Researcher: The target is a 4,5-dioxygenase from Pseudomonadota, with this sequence: MKYHAHIYWTSKFEKEIALELRIPLHNNKCGLGKIHDTQVGPHTFPMYQVSFDDSNKNFVEAFLKTHRNGLSILLHQITKEGDLYDHTLGARWLGNELKLNLEIFEEE

The starting design is a 94-residue minibinder: LAELLRRVSGFSREEQREFVALMDATFRFVNRNVLGDPEDESILDFFGLDVDDEDFDFEALVRSFYLFASYNLGAARAAEITRSIIEEVRERNQ

Here is the predicted structure of the unmutated complex.
């Protein structure tokens, strides 16, 4: 099974925290997405994507839960239900839930 | 790390570019040979920085490089490598 986490920031201080997390995530076999300082896709706040799978899921979820330092993080599985489900009913938030632009998933 | 950051303060943009190139070479080497990562991503892309930005934060990149090297190689080795890069850049420009 495949999973994504989206690590968001809302300030320069939070961005520094988020970028430091990239090192241990990278070292533990996560795929790291491009750093988006502006809106992209459904994400209305700056963020980057972390890609992981069943082999490191337990580490990643435990690590993010304990080291997010107040950041908001969206966790979801990649399912056949589609992107709308994965980002809504199939998603879990660590910290404050942030508003997503879900309309992009309905254009198809 | 504070001492190392003081030693790179005042680097010209050309010196900064040379330093970035050496940090990038080390970053790629560690990823390939220590972590076994086949990705050939630059250090700039990894940390979301652009050396061509008017407000390029050189010290932030040096700090990020040091943390990366410390995590993978240990603090003593990271300091040695960073000092070696500083000396290399200075020798090329003096």

Where do they meet?

Modeller: At a mostly helical patch of the target. Binder F46, F47, F68 and Y71 gather around target I23, while binder N31 and N72 hydrogen-bond to target H26 and N27, respectively. Every structure and effect here is predicted, and none rests on a binding measurement. Each mutant is compared with the template, meaning the best design so far.

Researcher: Binder N72, on helix 4, has that hydrogen bond to target N27. What does N72M do?

Modeller: It ranks far lower, and the mutant has no reliable placement on the target. Methionine lacks asparagine's amide, so losing the hydrogen bond is a likely cause.

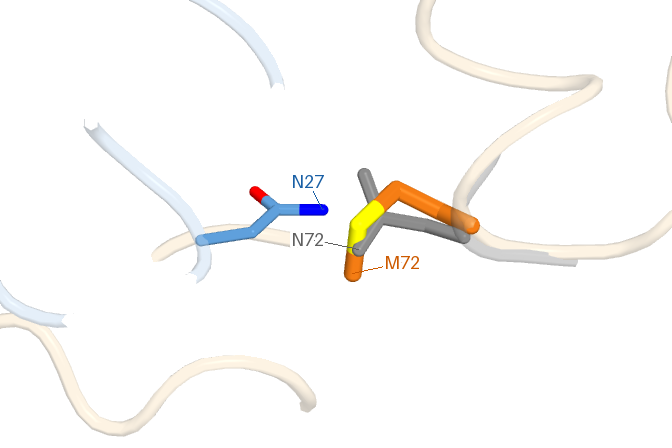
Binder N72M near target N27, overlaid on the template's pose, with the old side chain gray, the new one orange and target residues blue. Throughout, dashed lines are the polar contacts of just the one model drawn; some don't hold up in repeat predictions, and the text doesn't count them.

Researcher: What about F46I, on binder helix 3?

Modeller: F46 lies against target R22, I23, H26 and L32, and makes a backbone hydrogen bond to R22. The mutation is predicted to weaken binding greatly. No dependable pose emerges; isoleucine is hydrophobic, but probably too short and branched to cover the same surface as the ring.

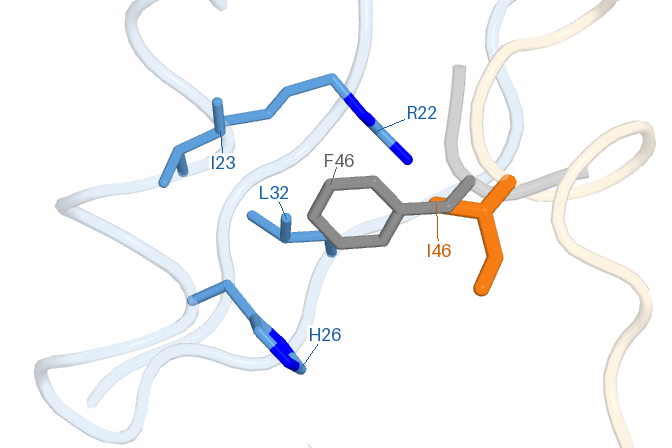
Binder F46I overlaid on the template's pose, with target R22, I23, H26 and L32.

Researcher: And F46E, replacing the same ring beside target R22?

Modeller: This also ranks far lower, with no trustworthy complex. Glutamate could in principle pair with arginine, but it presumably gives up the ring's packing and brings charge close to target I23 and L32.

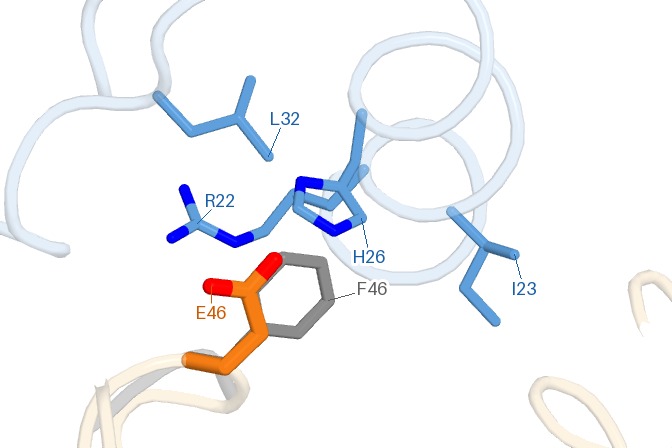
Binder F46E overlaid on the template's pose, with target R22, I23, H26 and L32.

Researcher: F68, on binder helix 4, rests against target I23. How does F68Y fare?

Modeller: It ranks lower, and its placement is uncertain. Tyrosine adds only a hydroxyl, which suggests that the ring's tip has little tolerance for extra bulk or polarity.

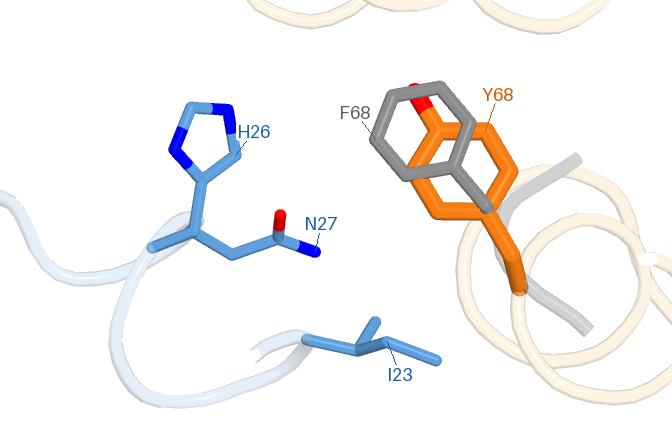
Binder F68Y with target I23, H26 and N27.

Researcher: Further along that helix, Y71 touches target I23, P24 and N27. What happens with Y71H?

Modeller: The ranking is essentially unchanged, so the template stays. Histidine keeps only the contact with target I23, hinting that a smaller ring can do much of the job.

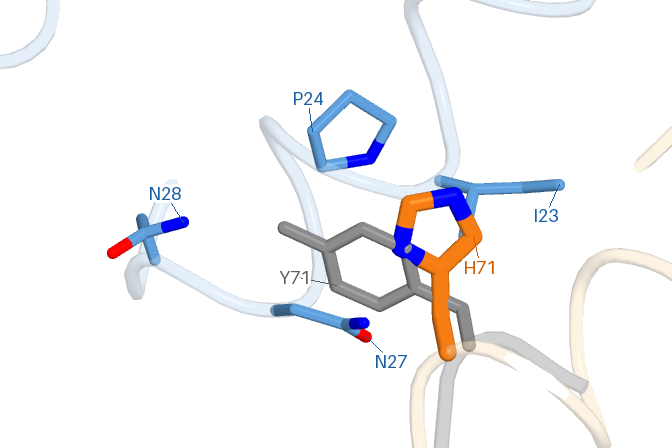
Binder Y71H with target I23, P24, N27 and N28.

Researcher: And Y71N, replacing the tyrosine over those same residues?

Modeller: That is predicted to weaken binding, and no clear pose results. Since histidine is tolerated, polarity alone seems an unlikely cause; asparagine may lack the reach and flat surface of a ring.

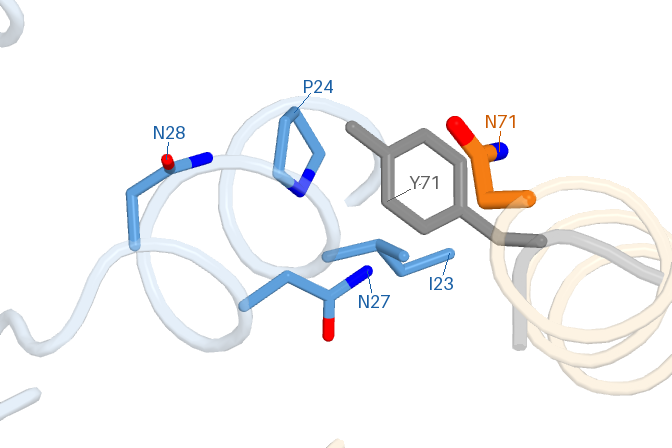
Binder Y71N with target I23, P24, N27 and N28.

Researcher: Binder L67, also on helix 4, only grazes target E20 and I23. What does L67H do?

Modeller: It ranks higher and becomes the template. H67 hydrogen-bonds to target E20, and binder R63 gains a salt bridge with target E16. A hydrogen-bond donor probably suits this acidic edge better than leucine does.

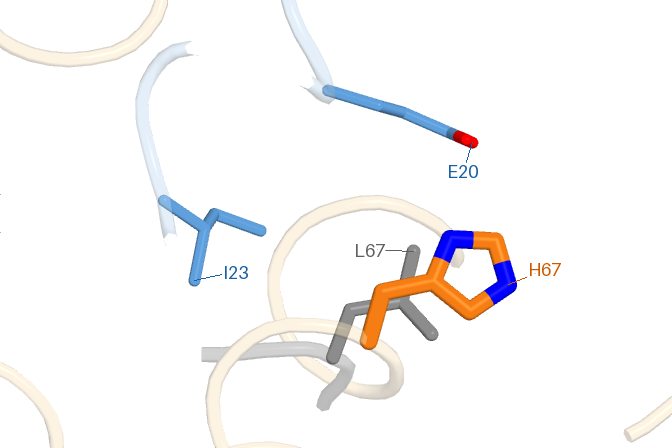
Binder L67H with target E20 and I23.

Researcher: On that template, what about N72H, at the asparagine bonded to target N27?

Modeller: Predicted binding weakens sharply, and the binder cannot be placed with confidence. Histidine can form hydrogen bonds, but its larger ring may not reproduce the amide's geometry.

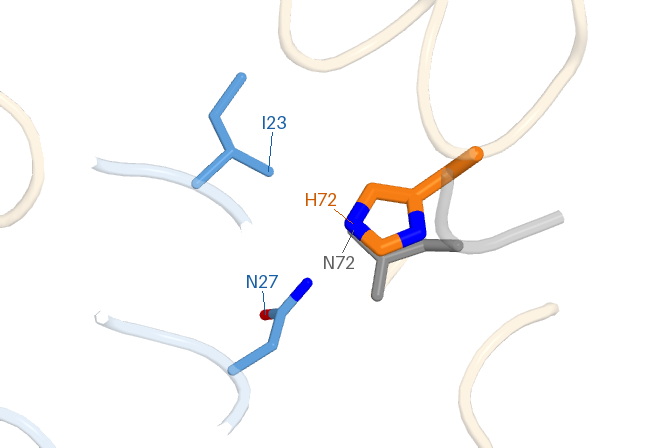
Binder N72H with target I23 and N27.

Researcher: How does F68D fare, replacing a ring that meets target I23?

Modeller: It ranks far lower, without a reliable pose. Aspartate likely removes hydrophobic packing while putting a charge against a nonpolar side chain.

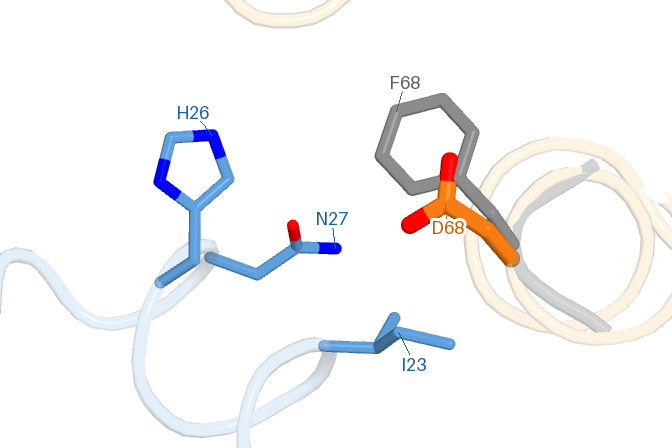
Binder F68D overlaid on the template's pose, with target I23, H26 and N27.

Researcher: Binder N72 still bonds to target N27. What does N72M do with binder H67 present?

Modeller: Again it ranks far lower, and its placement is unresolved. The added polar contacts elsewhere apparently cannot make up for the missing amide.

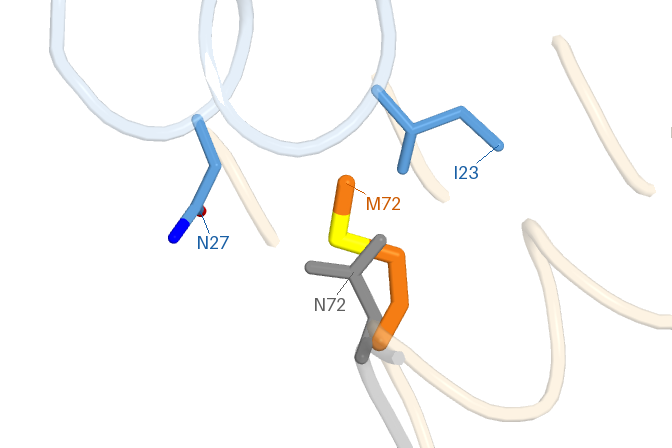
Binder N72M with target I23 and N27.

Researcher: D37, in a binder loop, hydrogen-bonds to target H26. What about D37F?

Modeller: It is predicted to strengthen binding, and joins L67H in the template. F37 loses the hydrogen bond but lies against target H26, N27 and K29. That broader packing plausibly outweighs a polar bond that must compete with water.

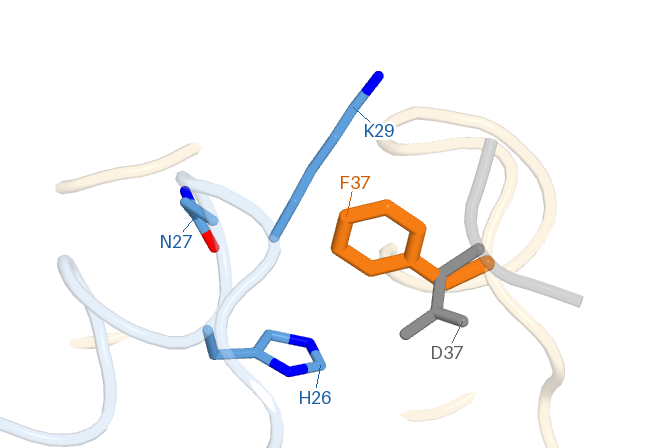
Binder D37F with target H26, N27 and K29.

Researcher: What does F68Y do in this background, where F68 still meets target I23?

Modeller: The mutant ranks far lower. Y68 keeps the contact with I23, so the contacts do not explain the drop. A poorly accommodated hydroxyl remains a possibility.

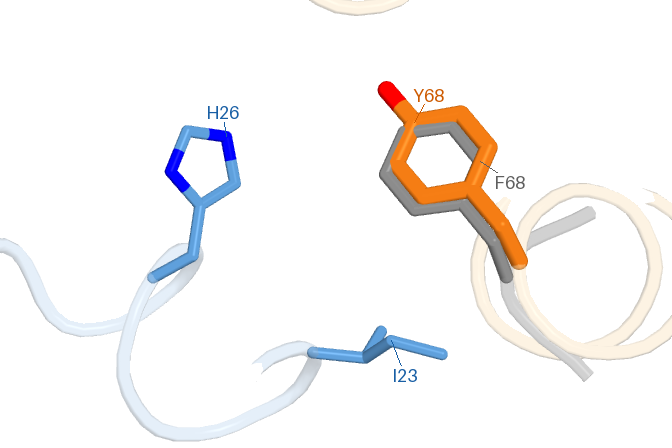
Binder F68Y with target I23 and H26.

Researcher: N31, on binder helix 2, hydrogen-bonds to target H26. How about N31T?

Modeller: A large loss of binding is predicted, with no dependable pose. Threonine is polar too, but its hydroxyl sits closer to the backbone and may not reach H26.

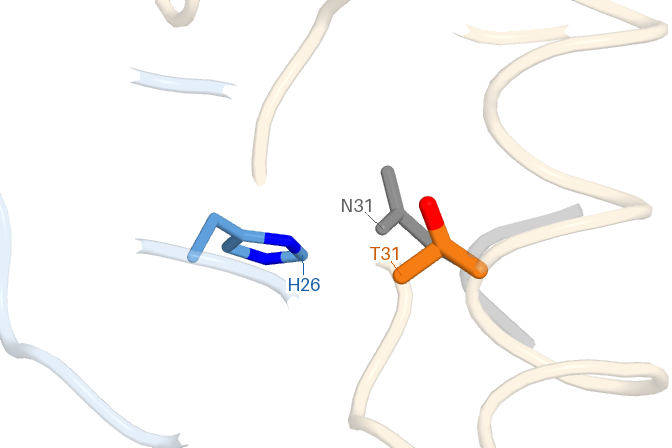
Binder N31T with target H26.

Researcher: What happens with F46M?

Modeller: In this template, binder F46 contacts target R22, H26 and L32 and keeps its backbone hydrogen bond to R22. Methionine ranks far lower and leaves the complex uncertain. Taken with isoleucine and glutamate, this suggests a need for the broad, rigid ring itself.

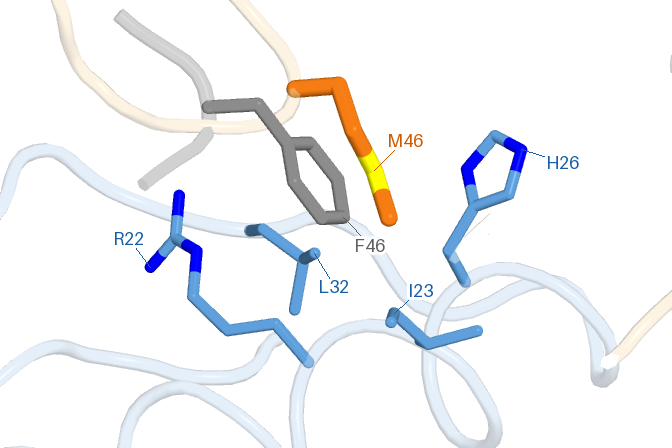
Binder F46M with target R22, I23, H26 and L32.

Researcher: And N31Q, lengthening the amide side chain that bonds to target H26?

Modeller: It is predicted to weaken binding greatly. Q31 still hydrogen-bonds to H26 and also presses against it, but binder F37 loses its contact with target K29. The extra methylene may disturb the local fit, though these contacts hardly account for so large a drop.

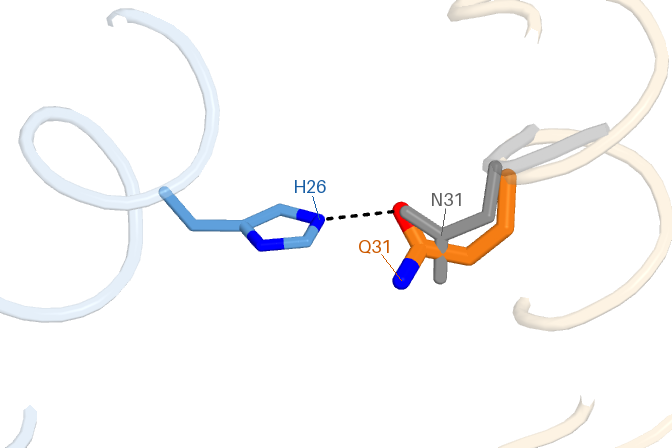
Binder N31Q with target H26.

Researcher: L35, on binder helix 2, sits against target N27. What does L35F do?

Modeller: It ranks far lower, and no convincing pose appears. Binder F37, Y71 and N72 also surround N27, so a larger ring may have no room.

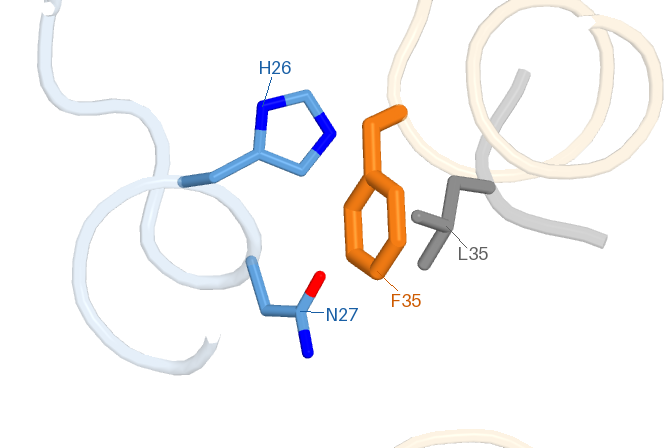
Binder L35F with target H26 and N27.

Researcher: S64, on binder helix 4, makes only glancing contact with target I23. How does S64L fare?

Modeller: It ranks far higher and is carried into the template. L64 nestles against target E16, L19 and E20. Binder F47 also gains packing with target L19, and binder H67 with target E20. Leucine probably fills space that serine leaves open, covering L19 and the nonpolar stems of the glutamates; its greater helix propensity may help too.

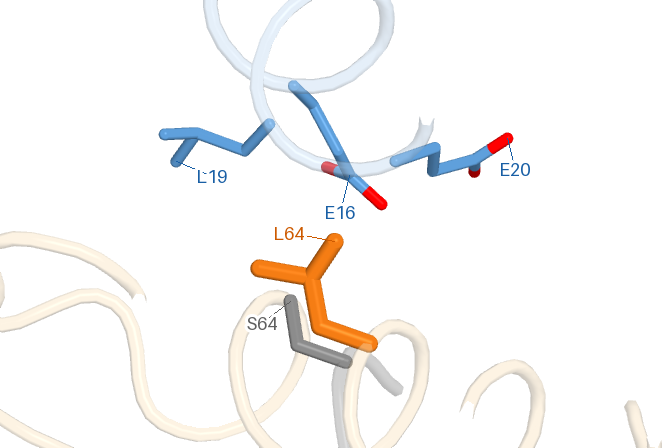
Binder S64L with target E16, L19 and E20.

Researcher: F47, on binder helix 3, now touches target L19 and I23. What about F47S?

Modeller: Predicted binding is much weaker, and the pose is unreliable. Small, polar serine presumably leaves both hydrophobic residues poorly covered.

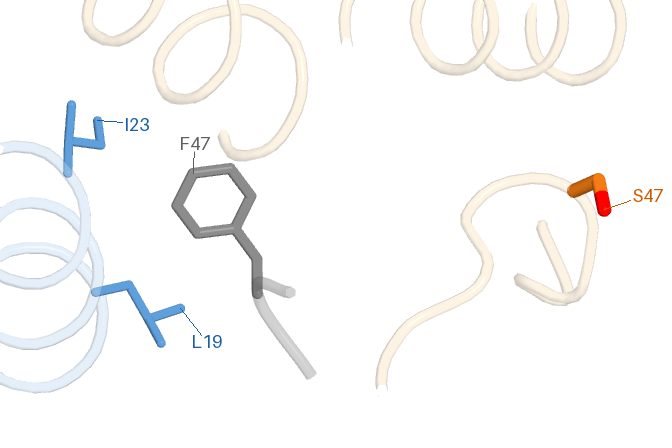
Binder F47S overlaid on the template's pose, with target L19 and I23.

Researcher: Binder F37, in the loop, currently lies against target H26 and N27. What does F37Y do?

Modeller: It ranks about level, so the template keeps phenylalanine. Y37 hydrogen-bonds to the backbone of target H26 and N27, and retains packing only with H26. The new bonds may just offset the lost packing and the cost of taking the hydroxyl out of water.

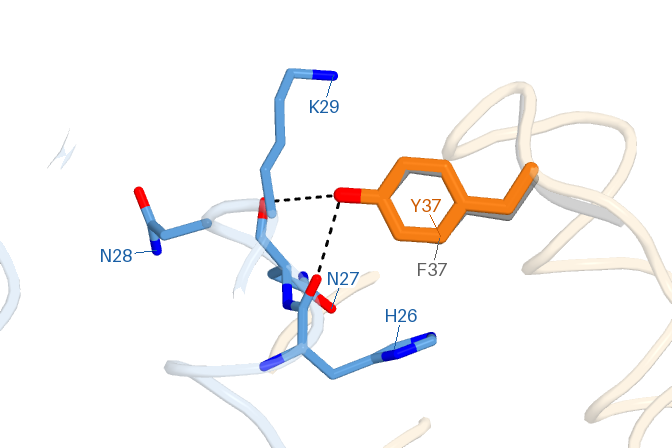
Binder F37Y with target H26, N27, N28 and K29.

Researcher: Which design ranks highest overall?

Modeller: The one carrying L67H, D37F and S64L. It ranks far above the start and has a confidently predicted interface. Its sequence is: LAELLRRVSGFSREEQREFVALMDATFRFVNRNVLGFPEDESILDFFGLDVDDEDFDFEALVRLFYHFASYNLGAARAAEITRSIIEEVRERNQ

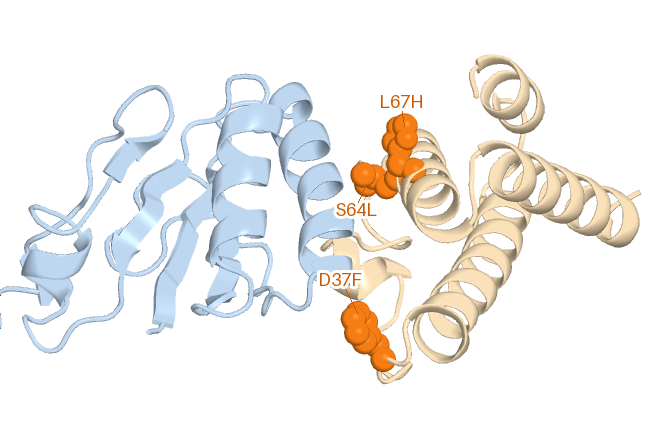
The whole final complex, with the target pale blue, the binder pale orange and the changed binder side chains F37, L64 and H67 as orange spheres.

Researcher: So what does this target want from a binder?

Modeller: The predictions favor a hydrophobic center bordered by well-fitted polar contacts. They prefer phenylalanine at binder 46, against target R22, H26 and L32, and at binder 47 and 68, around target I23. Leucine at binder 64 extends that packing over target L19. Rings suit two more binder positions, with some freedom: phenylalanine or tyrosine at 37, and tyrosine or histidine at 71.

For the polar contacts, they favor asparagine at binder 31 and 72, facing target H26 and N27. At the acidic edge, they favor binder H67 and R63, paired with target E20 and E16.

The changes to avoid, on these predictions, are acidic residues at binder 46 or 68, nonaromatic replacements at 46, small polar residues at 47 or 71, a hydroxyl on F68 and a bulky ring in place of L35. Both asparagines are best kept, since even a substitute that preserves the hydrogen bond, as N31Q does, can rank far lower.